User: The target is a pilin from an unclassified Psychrobacter, and the binder is an 87-residue minibinder.

Target sequence: MYTGRTQTARVISELSQLRTTVEECLASGRTVIGLGLNECDPRATASNLIVGGSQVGVALPNNMGVAQITNPLVMTTSIAATVSTQVNPKLAGKKIHWLRGSGGSWSCSSNIEVIYLPIFCKYDASL

Starting binder: MSKEKFTKKLKEELKENGVDLSKFEEDDYEYAYNVAATFSDDEKEMKDAIKKLVKLMKKASKKGRDEFMDELFKNGKDLFSEFYEEL

This is the structural model for those sequences.
């Protein structure tokens, strides 16, 4: 129970750090994800808890992934991840999403079982 | 603030407040960090989160680790939301 809850919280936290980058990019009008001068570089750190390829074309360490961000960015941008199969079997393949509302608020949702999912992150079986 | 710096400072402040660190495991500090980081936007807010965690962990050290983990699991957002304080 504690390990599953801690791993869930870590994925939630790792994704949540990208909210600041999304807000900076939107405020500057940089909506296309990329490494170019007028593009949004999410600066996503690779995580061994999730899967997903780079959105800016960089190589990732083996068995690591990065979050997937809506590209181009919109007012209702999402930051999404799928938990790696190399993590707790109870979490493997589950999804966590941070979704931006059009007014700038962010909400968390996940199809991780509620016994592992912090209350502030809404359970959503359709993910 | 890095997880390592956060954890070191939290442990230092717990000791300064008379909390027996043997009541907690490393997994507790990681969980505390991740909840705090989810709701803290800068280093000042992370330092404020540490102060809130010291109060919570001091109370929990009398009752047990399970109550600390349950409190963060249920109420972490409210605990670290902007300017939230419990008396």
């Amino acid at each position: 129970m504690y390990t599953g809850r801690t791993q869930t919280a870590r994925v939630i936290s790792e994704l949540s750090q990208l909210r600041t980058t999304v807000e900076e990019c939107l405020a500057s009008g940089r909506t296309v994800i990329g490494l170019g001068l007028n593009e949004c570089d999410p600066r996503a750190t690779a995580s061994n808890l999730i899967v997903g390829g780079s959105q800016v074309g960089v190589a990732l360490p083996n068995n690591m992934g990065v979050a997937q961000i809506t590209n181009p960015l919109v007012m209702t941008t999402s930051i999404a991840a799928t938990v790696s199969t190399q993590v707790n079997p109870k979490l493997a393949g589950k999804k966590i999403h941070w979704l931006r509302g059009s007014g700038g608020s962010w909400s968390c949702s996940s199809n991780i079982e509620v016994i592992y999912l912090p209350i502030f992150c809404k359970y959503d079986a359709s993910l | 603030m890095s997880k390592e710096k956060f954890t070191k400072k939290l442990k230092e402040e717990l000791k300064e407040n008379g909390v027996d660190l043997s009541k907690f495991e490393e997994d507790d500090y990681e969980y505390a960090y991740n909840v705090a980081a989810t709701f803290s936007d800068d280093e000042k807010e992370m330092k404020d989160a540490i102060k809130k965690l010291v109060k919570l962990m001091k109370k929990a050290s009398k009752k047990g680790r399970d109550e600390f983990m349950d409190e963060l699991f249920k109420n972490g957002k409210d605990l670290f939301s902007e300017f939230y304080e419990e008396l």

Where do they meet?

Reply: The site spans the target's helical residues from Y2 to R19, strand residue W98, and a loop from V114 to F120. The binder faces it with helices 2 and 4. Every structure and binding effect described here is computed, not measured. Each design mutates the template, meaning the best binder so far.

User: What do V35I and T38I do?

Reply: Together they are predicted to boost binding, and both enter the template. On helix 2, I38 keeps threonine's contacts with target R19, W98 and F120 and adds I12 and S13, while I35 just reaches the target. Binder N34 gains a hydrogen bond to target S13, though binder D27 and E30 lose polar contacts. Extra nonpolar surface probably suits this patch, but neither mutation can be credited alone.

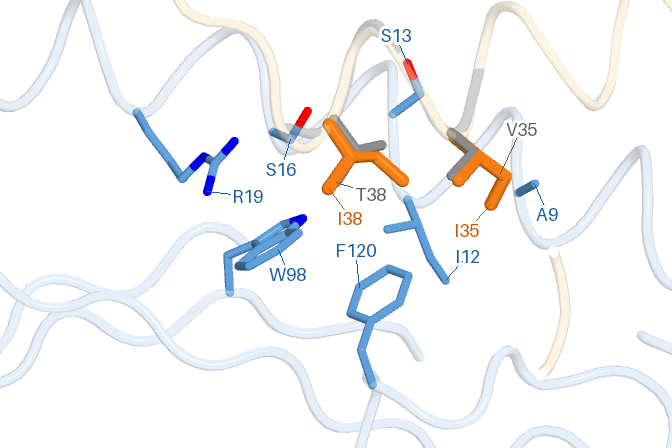
T38I and V35I near target A9, I12, S13, W98 and F120, with old side chains gray, new ones orange and target residues blue. These views use one predicted model apiece and draw its polar contacts as dashes; a bond that most other predictions lack is treated as absent in the text.

User: What about F39I with D66S?

Reply: This design is much less likely to bind, by the model. Binder F39 rests against target F120, and D66, on helix 4, hydrogen-bonds to target Y2. Neither smaller replacement holds a contact, perhaps for lack of reach, and binder F73 and K77 lose contacts with the target loop.

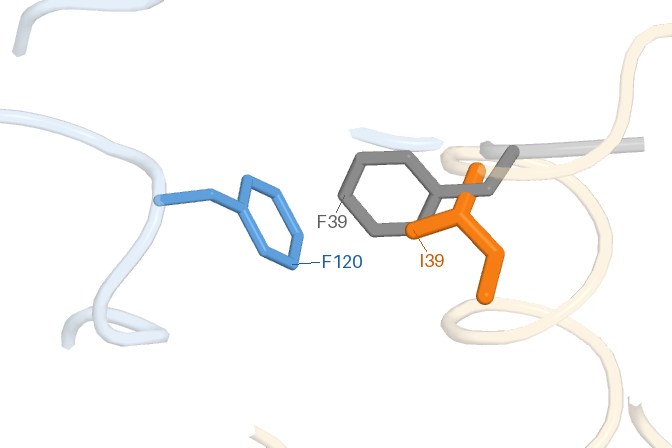
F39I beside target F120.

User: And E30L?

Reply: It is expected to hurt. The helix 2 glutamate lies against target T6, whereas leucine finds no lasting partner. With target R10 nearby, this spot may prefer an acidic side chain.

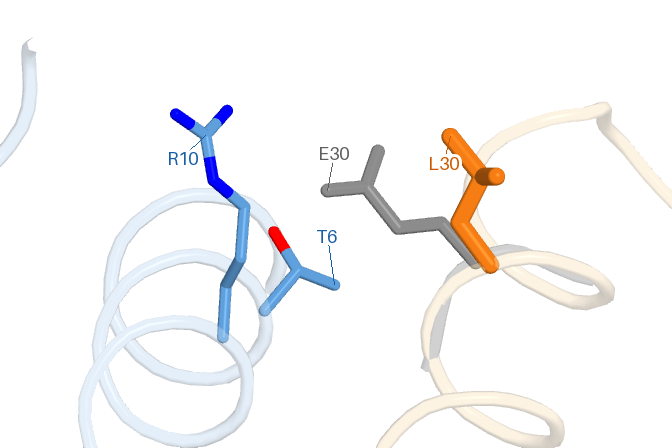
E30L with target T6 and R10.

User: How do Y31P and K74Q fare?

Reply: Predicted binding is about unchanged, so the template stays. Y31 covers target R5, T6 and A9, while proline only grazes T6, and Q74 loosens lysine's contact with target I119. New contacts elsewhere, including binder I35 against target F120, may compensate.

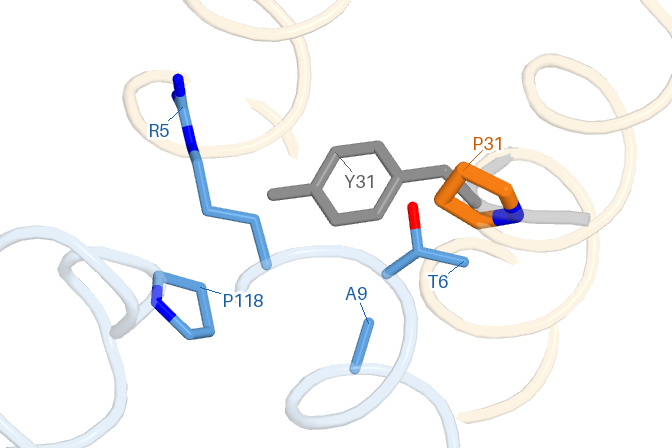
Y31P with target R5, T6, A9 and P118.

User: What happens with N34I?

Reply: It is predicted to weaken binding sharply. Isoleucine still meets target A9 and R10 from helix 2, but loses asparagine's packing and hydrogen bond with S13. A hydrocarbon side chain cannot hydrogen-bond to serine's hydroxyl, which plausibly explains the cost.

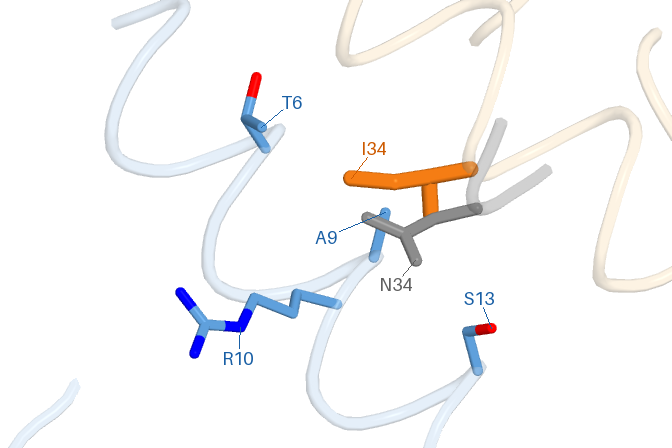
N34I with target T6, A9, R10 and S13.

User: And A37F with F39M?

Reply: The pair is expected to hurt badly. F37 leans on target Q17 where alanine makes a backbone hydrogen bond, and M39 loses target F120. Binder F73 also lets go of target I119. Removing the ring at position 39 is again a suspect, though not isolated here.

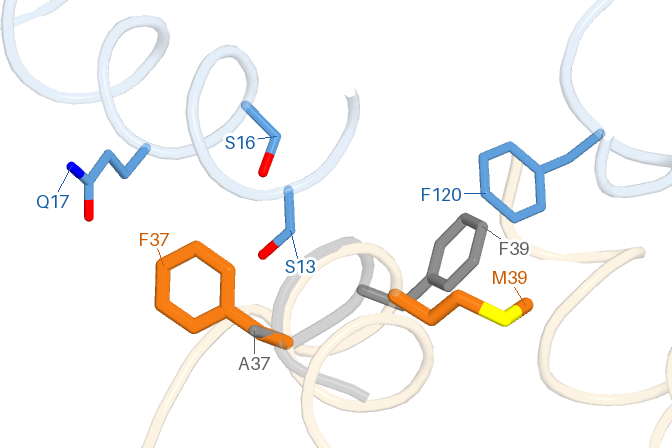
A37F and F39M with target S13, S16, Q17 and F120.

User: What do D27M and R65Y do?

Reply: They are predicted to diminish binding greatly. On helix 2, M27 settles against target Y2 and T6, where aspartate only brushes T3 and T6. On helix 4, Y65 loses arginine's contact with target Y2. That loss or the removal of either charge could be responsible.

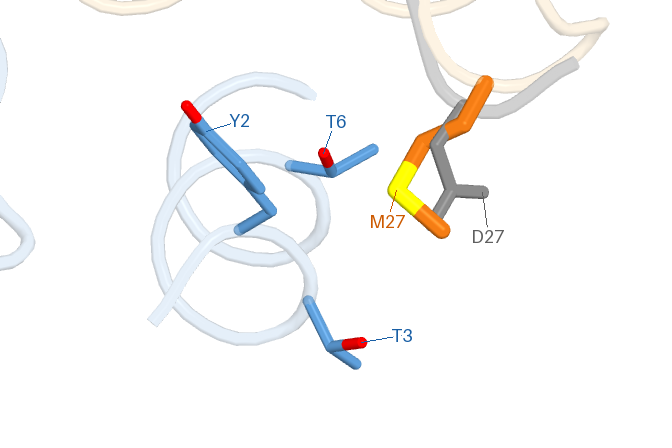
D27M with target Y2, T3 and T6.

User: How about D27S and F73R?

Reply: The model makes this design far less likely to bind, and cannot place it reliably. In the template, D27 hardly engages the target, but F73 nestles against target R5 and I115 through I119. Arginine would put a positive charge beside R5 and a largely nonpolar loop, so it is the likelier cause.

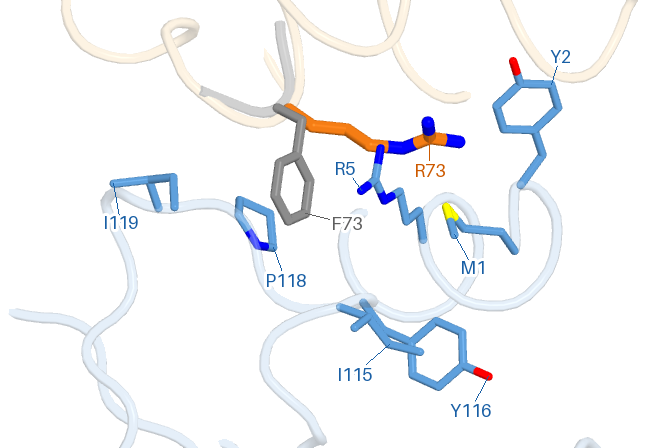
F73R laid onto the template's pose, near target R5, I115, Y116, P118 and I119.

User: And I38V with D66N?

Reply: They are expected to make little difference, and neither is kept. The shorter V38 loses target I12 but retains S13, W98, F120 and the backbone hydrogen bond to R19, which apparently suffices. N66 trades aspartate's hydrogen bond to target Y2 for a faint touch.

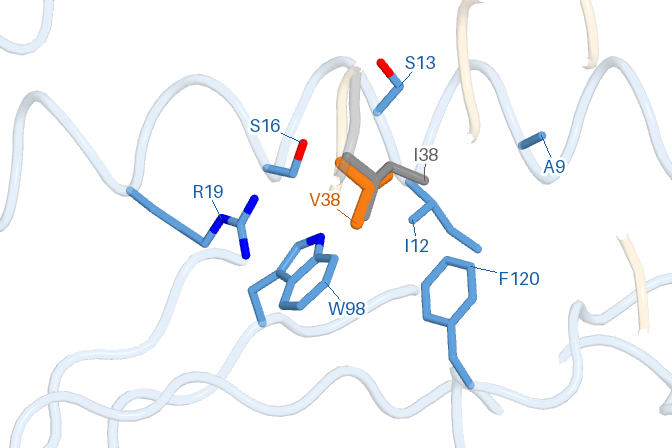
I38V with target I12, S13, R19, W98 and F120.

User: What comes of D27E and F73W?

Reply: They are predicted to strengthen binding, and this design becomes the template. Longer than aspartate, E27 lies against target Y2 and T6 and hydrogen-bonds to T3 and T6. W73 keeps most of phenylalanine's contacts and adds a hydrogen bond to the backbone of target L117, presumably through its ring NH. Binder D28 also gains a hydrogen bond to target Y2. Either mutation, or both, may supply the benefit.

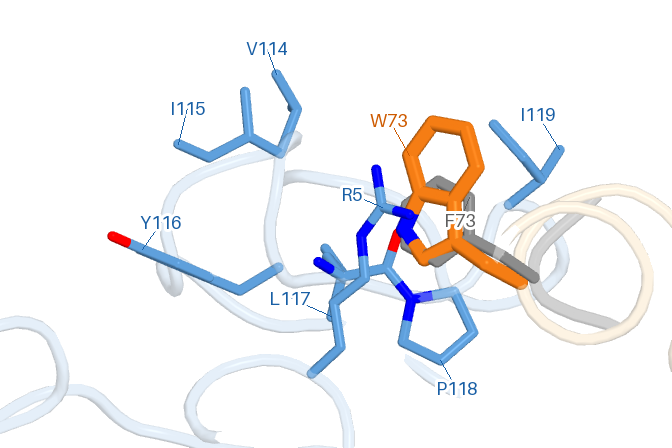
F73W with target R5 and loop residues V114 to I119.

User: What does E30I do?

Reply: It is expected to hurt severely. In this template E30 forms a salt bridge with target R10, while isoleucine makes no stable contact, and binder E27 loses its hydrogen bond to target T3. As with leucine, a nonpolar residue seems ill suited to this polar spot.

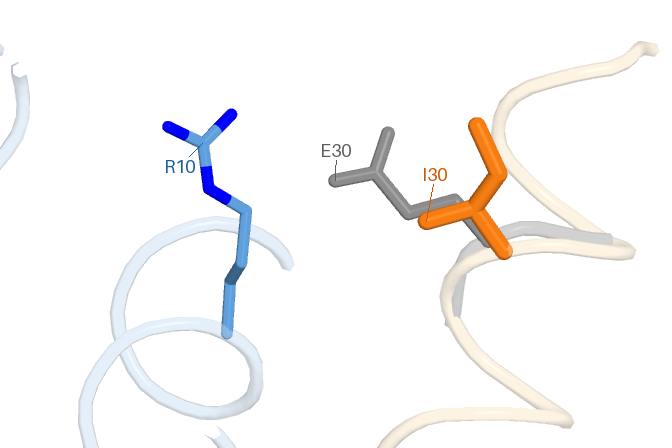
E30I beside target R10.

User: And F68D with Y84F?

Reply: Binding is predicted to weaken greatly. F68, on helix 4, only skims target Y2, and aspartate loses even that. Binder loop position 84 has no lasting target contact either way. The pose shifts, and binder D28 and N34 lose hydrogen bonds to the target. The effect may be indirect, perhaps from the new charge disturbing the binder's own packing.

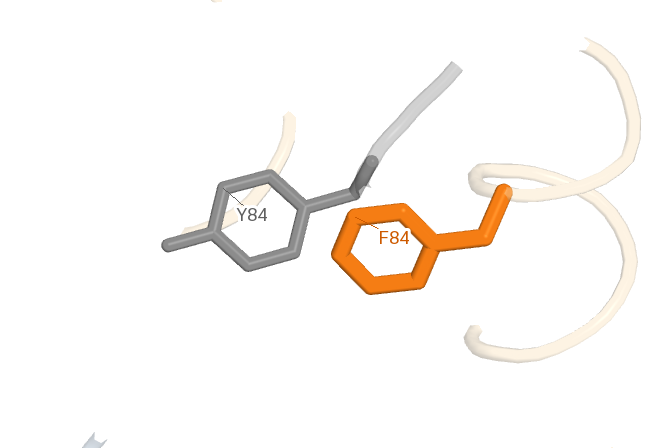
Y84F with the old binder laid onto the new pose, and no target residue close enough to draw.

User: How do E27L and Y31F fare?

Reply: By the model, this design is much less likely to bind. F31 touches target T6 and A9 just as tyrosine does, but L27 gives up glutamate's hydrogen bonds to target T3 and T6 and its contact with Y2. That points toward position 27 without proving it.

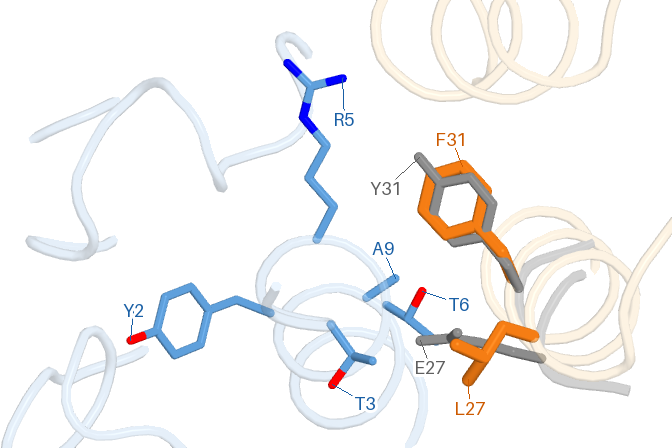
E27L and Y31F with target Y2, T3, R5, T6 and A9.

User: What about F39V?

Reply: It is predicted to diminish binding steeply. Valine loses phenylalanine's contact with target F120, and binder W73 stops packing against target P118 and I119. This mutation isolates position 39 and agrees with the isoleucine and methionine designs, suggesting that the aromatic ring helps seat the binder on the loop.

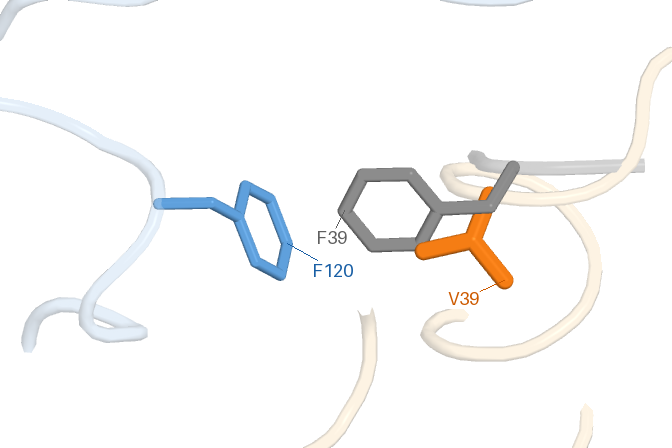
F39V beside target F120.

User: And F68L?

Reply: It is expected to help, and it joins the template. Leucine drops phenylalanine's glancing contact with target Y2. Binder Y31 regains target R5, while binder I35 and W73 lose target A9 and I115, respectively. These contacts do not explain the gain, though leucine may fit better within the binder while remaining nonpolar, unlike aspartate.

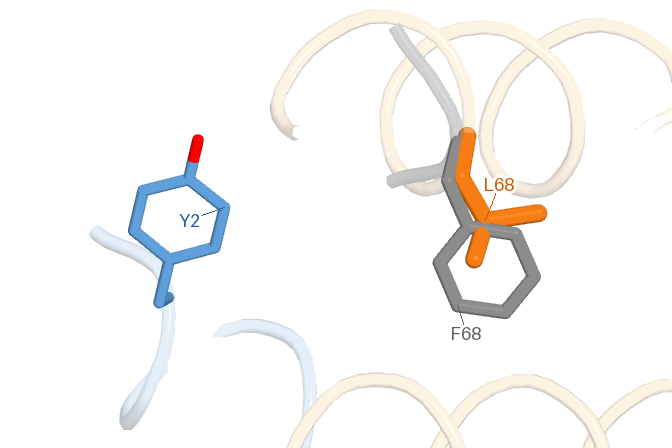
F68L beside target Y2.

User: What happens with I35L?

Reply: Binding is predicted to weaken substantially. I35 sits against target P118, whereas leucine merely brushes F120. The two side chains are the same size, so the position of the branch probably matters.

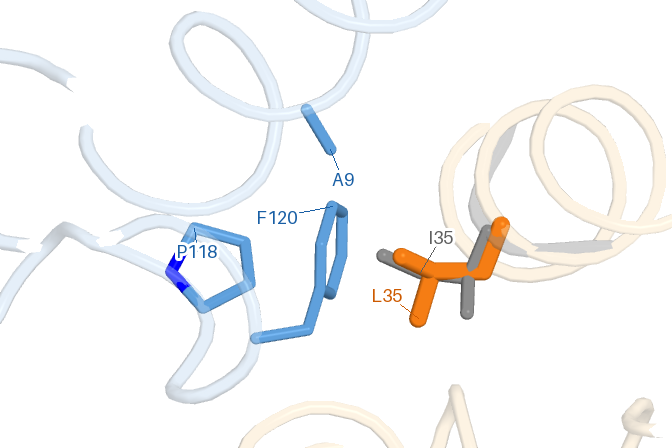
I35L with target A9, P118 and F120.

User: What do N34L and W73F do?

Reply: They leave the binder far less likely to bind, by the model, with no trustworthy placement on the target. Leucine cannot make asparagine's side-chain hydrogen bond to target S13, nor phenylalanine tryptophan's to target L117. Since earlier templates dock with F73, and N34I is costly alone, N34L may be the larger problem.

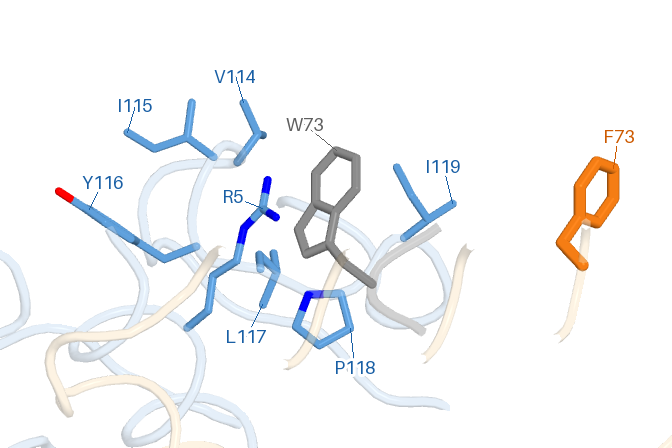
W73F laid onto the template's pose, with target R5 and V114 to I119.

User: And I38V by itself?

Reply: Predicted binding stays about level, and the template keeps I38. Valine again gives up target I12 while holding S13, R19, W98 and F120, so reaching I12 appears dispensable.

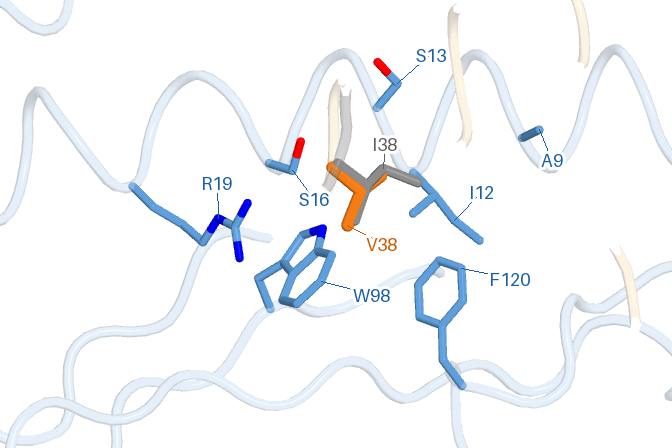
I38V among target I12, S13, R19, W98 and F120.

User: Which design is best overall?

Reply: The one carrying D27E, V35I, T38I, F68L and F73W. By the model, it is far more likely to bind than the starting binder, and its interface is predicted with confidence.

Its sequence: MSKEKFTKKLKEELKENGVDLSKFEEEDYEYAYNIAAIFSDDEKEMKDAIKKLVKLMKKASKKGRDELMDELWKNGKDLFSEFYEEL

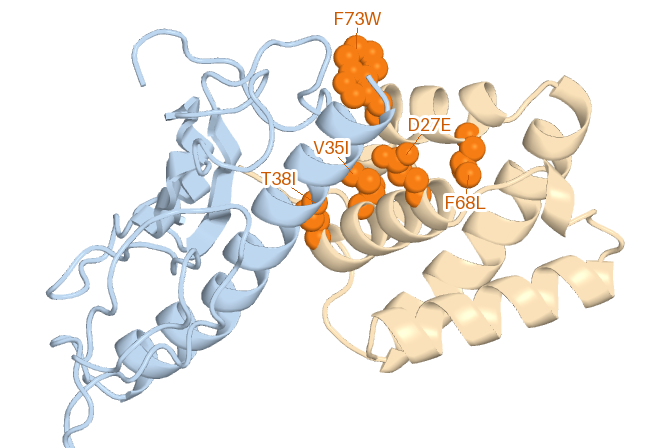
The whole final complex, with the target pale blue, the binder pale orange and side chains that differ from the start as orange spheres.

User: What does this target want from a binder?

Reply: The predictions favor well-fitted nonpolar side chains against the target's loop and W98. That means isoleucine at binder position 35 for target P118, isoleucine or valine at 38 for target W98 and F120, and phenylalanine at 39 for target F120. At binder position 73 they favor an aromatic ring, with tryptophan also hydrogen-bonding to the loop backbone.

Along the target's helix they favor polar partners: binder E27 for target T3, binder E30 near target T6 and R10, and binder N34 for target S13. Binder D70 forms a salt bridge with target R5, though no mutation tests it, and leucine is favored at binder position 68.

They argue against aliphatic replacements at binder positions 30, 34 and 39, and against leucine at 35. Less certainly, because the evidence comes from paired mutations, they also disfavor nonpolar residues at 27, aspartate at 68 and arginine at 73.